The target was the DNA mimic protein DMP19 C-terminal domain-containing protein from Bacillota.

Target sequence: MDRLAYEEWEQLWNQLFDKYEEKGYLSFSSDERIWFNVRGLIEAIENGGLISFYYNYGADYLDDTLEDLKKIDAIEVVHLLQKLNELFPNGNPPKDIDERNELIDSWDGQYNDLFEELDKKFYNEQQETLEIKLDKVVKRLLN

Starting minibinder sequence: MSKYTLRAKLTYLGFVYFHPESSEESKEKAYRKLAEVAEELGASLEEILEIAREYYKRYWRFRRR

All structures and outcomes here were predicted rather than measured, and real binding may differ.

## Trial 1: Arg63Phe

Arg63Phe replaced an arginine in the binder's third helix that lay against target Phe17. The predicted effect on binding was strongly positive, and the variant became the current lead. The ring settled among target Glu43, Ala44, Asn47 and Asn56, while binder Arg58 gained salt bridges to target Glu43 and Glu46. That patch probably suited a hydrophobic side chain better than a long, charged one.

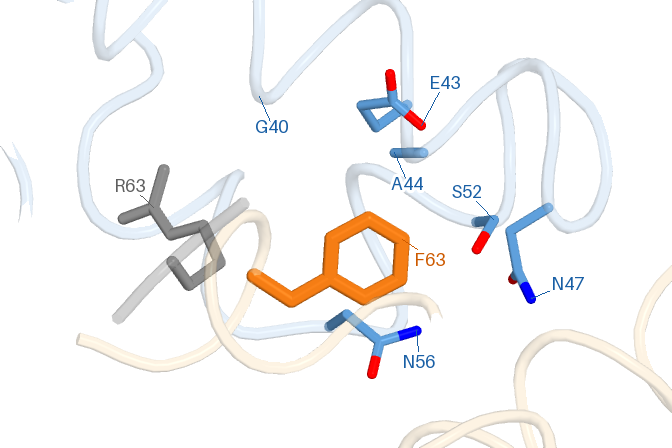
Arg63Phe near target Glu43, Ala44, Asn47 and Asn56, with the old binder overlaid on the new pose (old side chain gray, new orange, target residues blue). These views use one predicted model apiece and draw its polar contacts as dashes; some don't hold up in repeat predictions, and the text doesn't count them.

## Trial 2: Ala8Ser + Phe63Ile

Binder Ala8, in the first helix, touched target Ser52 and Tyr55, and Phe63 occupied the patch around target Ala44. The takeaway for Ala8Ser + Phe63Ile: modelled binding deteriorated sharply. Serine kept both neighbours, but isoleucine left the patch for target Tyr57. Vacating the patch may have been costly, though either substitution could have caused the shift.

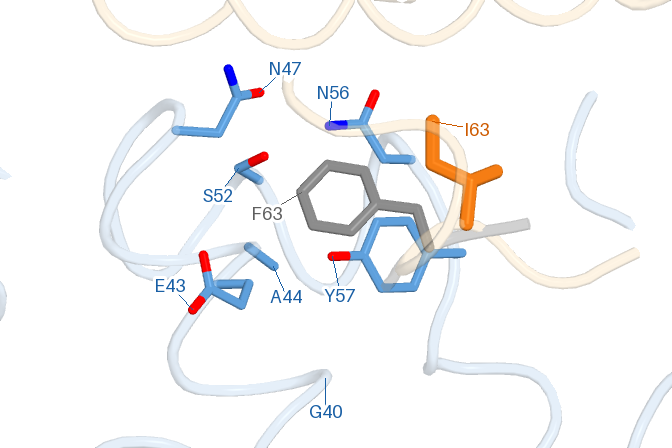
Phe63Ile with target Glu43, Ala44, Asn56 and Tyr57.

## Trial 3: Phe62Val + Arg64Asn

Phe62, in the binder's third helix, rested against target Trp9, Trp13, Arg39 and Glu43, and Arg64, in its tail, met target Tyr57. My read on Phe62Val + Arg64Asn: probably a large loss in predicted affinity. The variant could not be placed reliably on the target. I suspected that valine was too small to replace a ring beside tryptophans, but the substitutions were not separated.

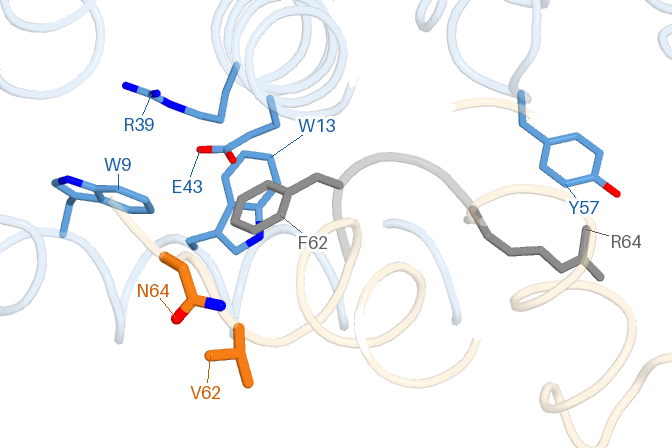
Phe62Val + Arg64Asn overlaid on the earlier pose, near target Trp9, Trp13 and Tyr57.

## Trial 4: Phe15Ile + Arg64Tyr

Binder Phe15, in the first helix, and Arg64 both leaned on target Tyr57. The computed outcome of Phe15Ile + Arg64Tyr for engagement of the target was an improvement, and both were carried forward. Isoleucine only grazed target Asn56 and Tyr57, while tyrosine reached target Phe17. That aromatic pairing was a plausible benefit, although neither substitution could be credited alone.

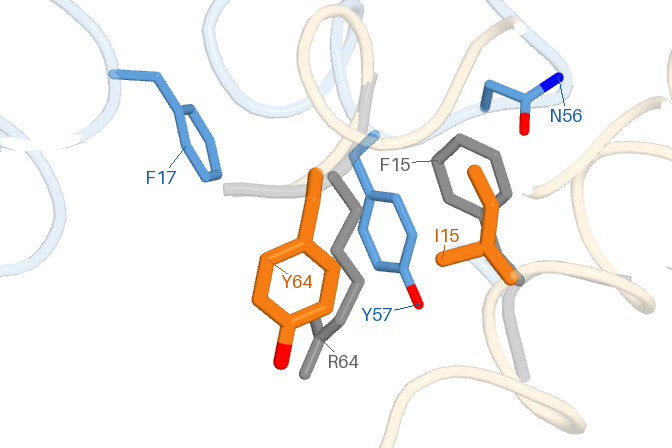
Phe15Ile + Arg64Tyr with target Phe17, Asn56 and Tyr57.

## Trial 5: Ala8Lys

Besides touching target Ser52 and Tyr55, binder Ala8 hydrogen-bonded through its backbone to target Asn56. The expected effect of Ala8Lys on binding was strongly negative. Lysine reached target Ile51, but the backbone bond disappeared, as did hydrogen bonds from Ser2 and Arg65 at opposite ends of the binder. A long, charged side chain probably kept the helix from seating closely.

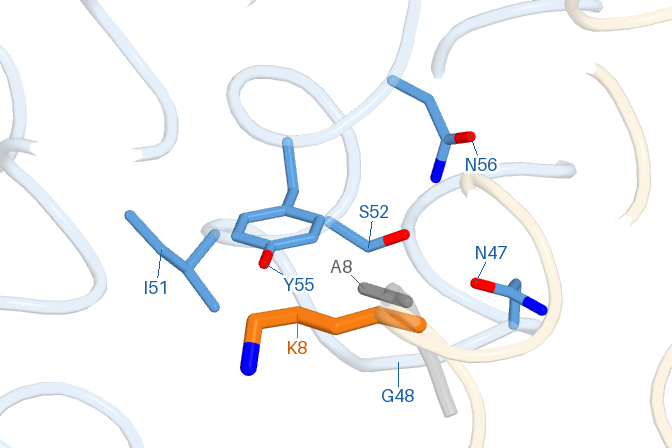
Ala8Lys with target Ile51, Ser52, Tyr55 and Asn56.

## Trial 6: Ala8Gln + Tyr12Val

Ala8Gln + Tyr12Val changed the same alanine and, a turn further along, a tyrosine that contacted target Tyr55, Tyr57 and Ile97 and hydrogen-bonded to target Asp98. The takeaway: predicted binding deteriorated severely. Glutamine stayed beside target Ser52 and Tyr55 without the backbone bond, and valine found no stable partner. Crowding at one position and lost aromatic surface at the other may both have contributed.

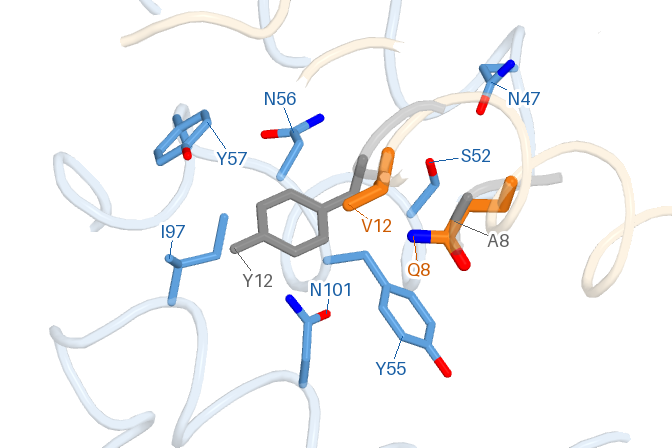
Ala8Gln + Tyr12Val with target Ser52, Tyr55, Tyr57 and Ile97.

## Trial 7: Phe63His + Arg65Ile

Binder Phe63 filled the patch around target Ala44, while the terminal Arg65 lay along target Phe36, Tyr57 and Tyr61, hydrogen-bonding to the Phe36 backbone. My read on Phe63His + Arg65Ile: probably a large loss in computed affinity. Histidine bonded to target Asn56 but gave up target Glu43 and Asn47, and isoleucine merely brushed target Tyr20. The more polar ring, the loosened tail or both could have been responsible.

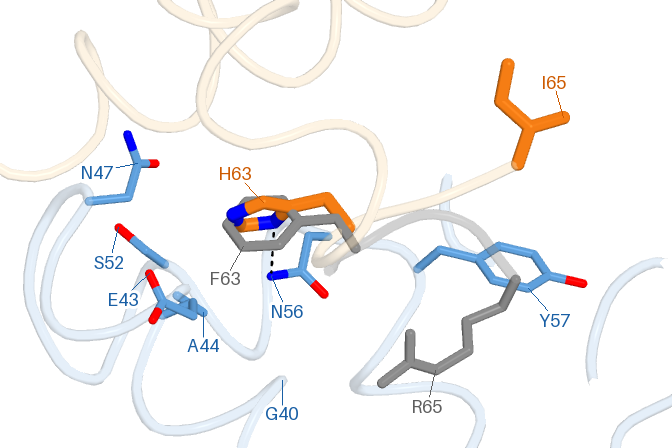
Phe63His + Arg65Ile with target Ala44, Asn56 and Tyr57.

## Trial 8: Tyr12His + Phe63Leu

Tyr12His + Phe63Leu replaced the binder rings facing target Tyr55 and Ala44, respectively. The predicted outcome for engagement was essentially no change, so the current lead stayed. Histidine preserved the packing against target Tyr55, Tyr57 and Ile97 without tyrosine's hydrogen bonds, and leucine covered target Glu43, Ala44 and Asn56. Each seemed to retain enough of the original shape and packing.

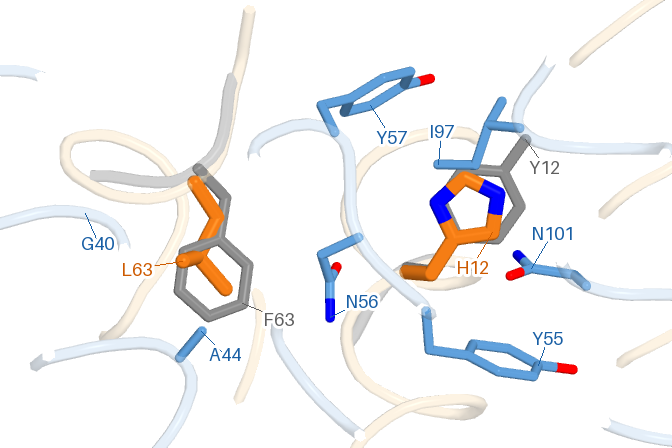
Tyr12His + Phe63Leu with target Ala44, Tyr55, Asn56 and Ile97.

## Trial 9: Ser2Asp + Phe63Ile

Ser2, in the binder's opening loop, hydrogen-bonded to target Asn112, and Phe63 touched target Glu43, Ala44, Asn47 and Asn56. The modelled effect of Ser2Asp + Phe63Ile on binding was neutral, and neither was kept. Aspartate maintained the hydrogen bond, and isoleucine this time stayed against target Ala44 and Asn56. This cast suspicion on Ala8Ser in trial 2, although the surrounding sequence also differed.

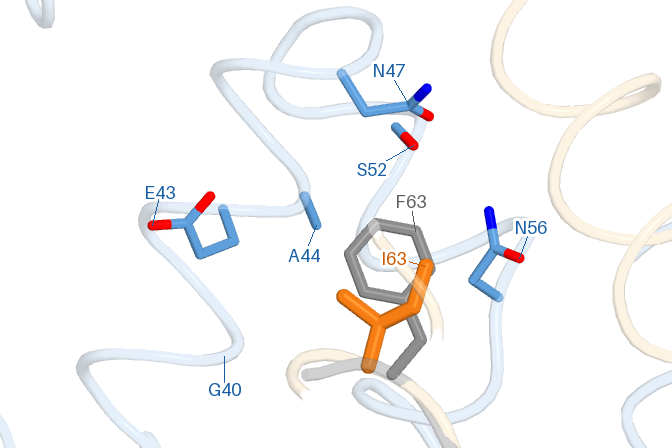
Phe63Ile with target Glu43, Ala44, Asn47 and Asn56.

## Trial 10: Tyr59His + Phe62Ser

In the binder's third helix, Tyr59 hydrogen-bonded to target Glu46 and touched target Asn47, while Phe62 adjoined target Trp9 and Trp13. The takeaway for Tyr59His + Phe62Ser: expected binding deteriorated greatly. No dependable arrangement of the complex emerged, leaving no new contacts to interpret. Removal of Phe62 was the feature shared with trial 3, which suggested that its ring was an anchor.

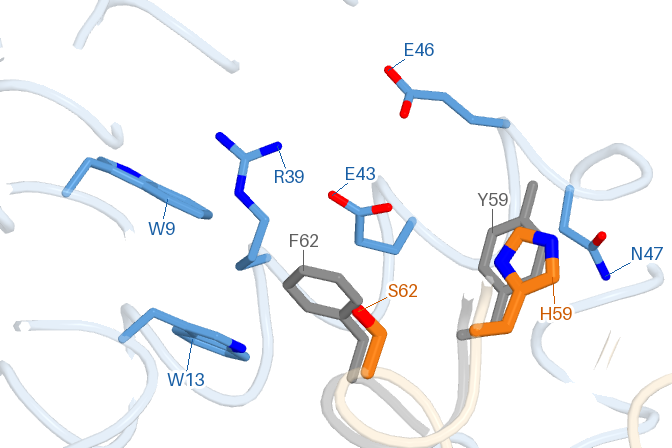
Tyr59His + Phe62Ser with target Trp9, Trp13, Glu46 and Asn47.

## Trial 11: Thr11Met + Trp60Tyr

Thr11, in the binder's first helix, hydrogen-bonded to target Asn47, and Trp60, in the third, rested on target Phe17. My read on Thr11Met + Trp60Tyr: probably a loss in modelled affinity. Methionine touched target Asn47 and Asn56 but had no hydroxyl to offer, and tyrosine hardly reached Phe17. Either the missing hydrogen bond or the smaller ring could have explained the decline.

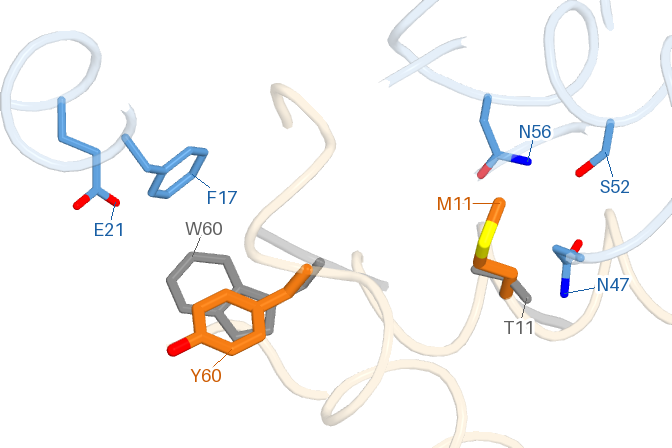
Thr11Met + Trp60Tyr with target Phe17, Asn47 and Asn56.

## Trial 12: Lys9Ser + Arg65Val

Lys9, in the binder's first helix, touched target Tyr55 and formed a salt bridge with target Asp105, while Arg65 tied the tail to target Phe36. The computed outcome of Lys9Ser + Arg65Val for engagement was a large loss. Serine kept only the Tyr55 contact, and valine made no lasting one. As in trial 7, binder Tyr64 moved against target Phe36 and Tyr61, apparently without making up for what was removed.

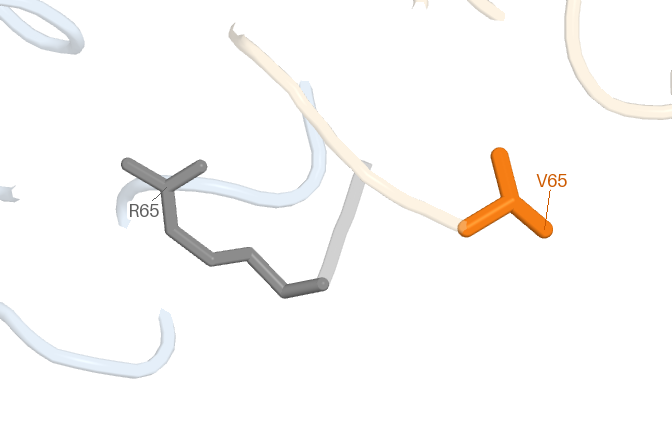
Arg65Val with the old binder overlaid on the new pose and no target residue near enough to draw.

## Trial 13: Ala8Val

Ala8Val added two methyl groups to the binder residue facing target Ser52 and Tyr55. The predicted effect on binding was negative. Valine kept those neighbours and added target Gly48, but the backbone bond to target Asn56 vanished, and binder Ser2 and Tyr4 lost hold of target Asn112. Even modest extra bulk seemed to disturb the seating of the helix.

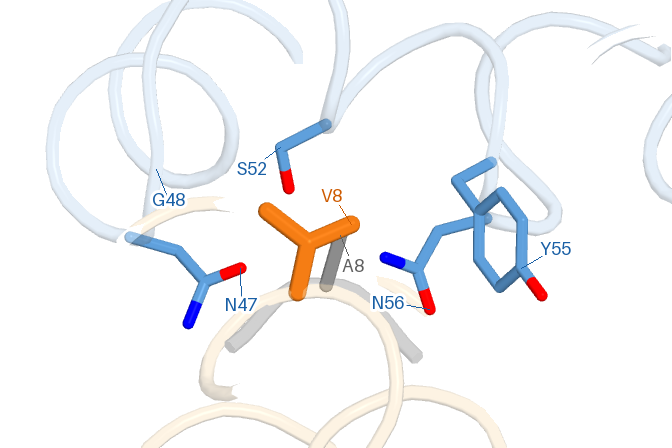
Ala8Val with target Gly48, Ser52, Tyr55 and Asn56.

## Trial 14: Lys9Met + Thr11Phe

Binder Lys9 and Thr11 made polar links to target Asp105 and Asn47, respectively. The takeaway for Lys9Met + Thr11Phe: computed binding deteriorated steeply. The binder's placement became too uncertain to assign contacts. Neither new side chain could reproduce those links, and phenylalanine may also have been too bulky, but the individual costs remained unknown.

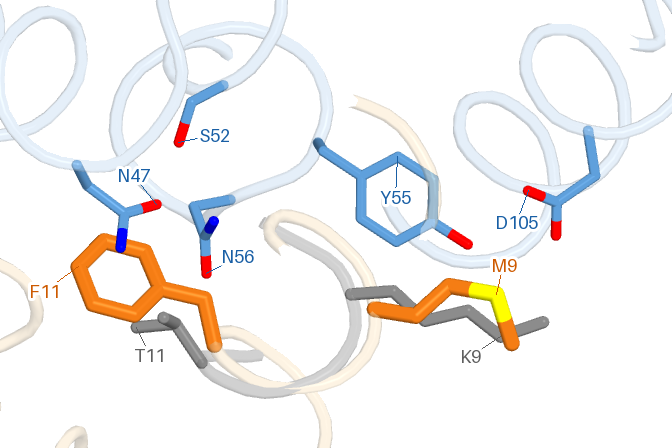
Lys9Met + Thr11Phe overlaid on the earlier pose, near target Asn47, Tyr55 and Asp105.

## Trial 15: Arg7Gln + Phe62Met

Arg7, in the binder's first helix, hydrogen-bonded to the backbone of target Asn47, and Phe62 spanned target Trp9, Trp13, Arg39 and Glu43. My read on Arg7Gln + Phe62Met: probably a large loss in expected affinity. Glutamine preserved the bond, whereas methionine retained only Trp13 and Glu43, and binder Arg58 lost its salt bridges. This again implicated the missing ring, though Phe62 was never substituted alone.

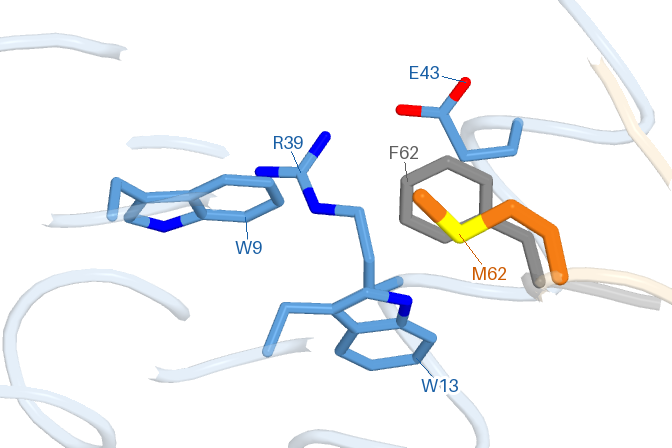
Phe62Met with target Trp9, Trp13, Arg39 and Glu43.

## Trial 16: Tyr4His + Phe63Leu

Tyr4, early in the binder's first helix, lay against target Asn112, Phe115 and Glu116, and Phe63 covered target Ala44 and its neighbours. The predicted outcome of Tyr4His + Phe63Leu for engagement was an improvement, making this the current lead. Histidine instead met target Gly48, Gly49 and Tyr123 and hydrogen-bonded to target Asp119, while leucine held most of its patch. A compact polar ring may have fitted better beside the glycines.

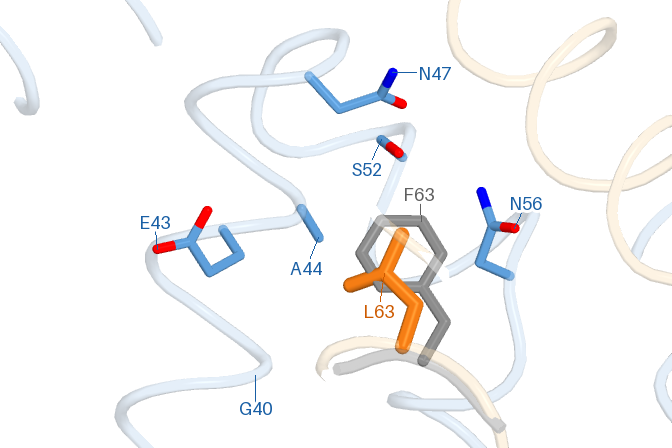
Phe63Leu with target Glu43, Ala44, Asn47 and Asn56.

## Trial 17: Leu63Phe

Leu63Phe restored the ring where the binder's leucine touched target Glu43, Ala44 and Asn56. The modelled effect on binding was neutral, so leucine stayed. Phenylalanine regained target Asn47 to no evident advantage. With the two residues about equivalent here, the gain in trial 16 most likely came from Tyr4His.

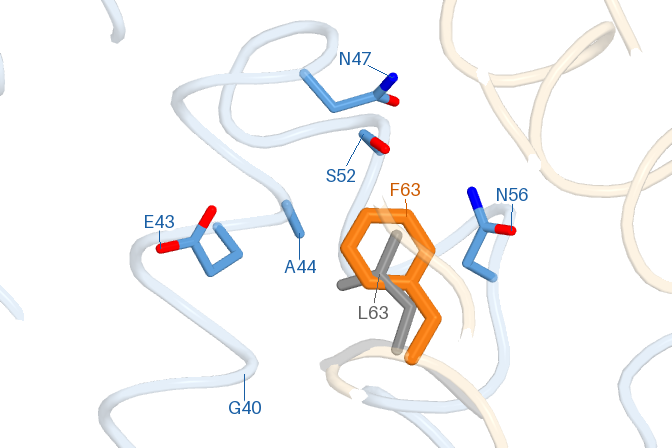
Leu63Phe with target Glu43, Ala44, Asn47 and Asn56.

## Trial 18: Arg61Leu

Arg61, in the binder's third helix, hydrogen-bonded to target Asn14, lay along target Phe17 and formed a salt bridge with target Asp18, while its backbone bonded to target Trp13. The takeaway for Arg61Leu: predicted binding deteriorated drastically. The variant had no reliable docking position. Leucine lacked arginine's charge, reach and side-chain hydrogen-bond donors, which this site probably depended on.

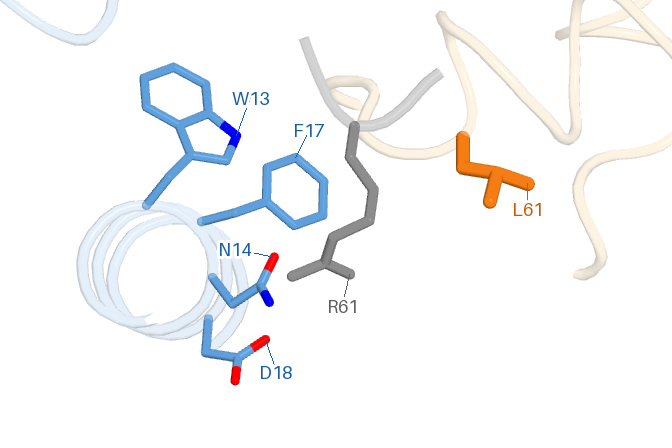
Arg61Leu overlaid on the earlier pose, near target Trp13, Asn14, Phe17 and Asp18.

## What the predictions favored

The best design came from trial 16, with predicted binding far better than at the start. Its net substitutions were Tyr4His + Phe15Ile + Arg63Leu + Arg64Tyr.

Final sequence: MSKHTLRAKLTYLGIVYFHPESSEESKEKAYRKLAEVAEELGASLEEILEIAREYYKRYWRFLYR

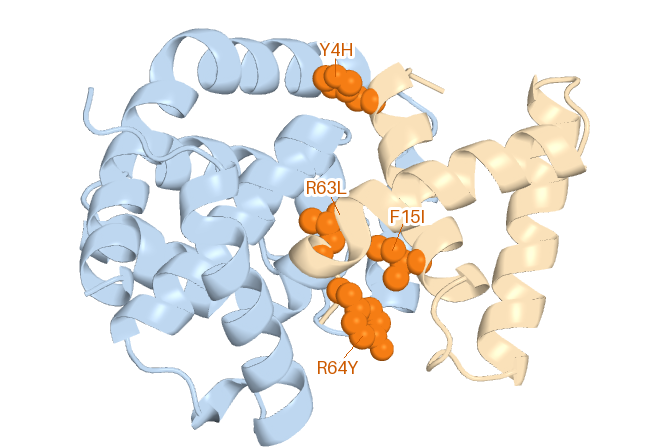
The final complex, with the target pale blue, the binder pale orange and side chains that differ from the start as orange spheres.

Along the binder's first helix, the predictions favored histidine at position 4, within reach of target Asp119, and alanine at 8, where the backbone approached target Asn56. Position 12 appeared to need a ring against target Tyr55 and Ile97, whether tyrosine or histidine. Keeping the binder's polar Lys9 and Thr11 also looked preferable, though that evidence came from paired substitutions.

In the third helix and tail, they favored arginine at 61 for target Asn14 and Asp18, and a hydrophobic residue at 63 over target Ala44, with leucine and phenylalanine serving about equally. Paired trials further supported phenylalanine at 62 beside target Trp13, arginine at 65 beside target Phe36 and, more tentatively, tryptophan at 60 and tyrosine at 64. The changes to avoid, by these predictions, were enlarging binder Ala8, removing the ring at 62, and trading the arginines at 61 or 65 for aliphatic side chains.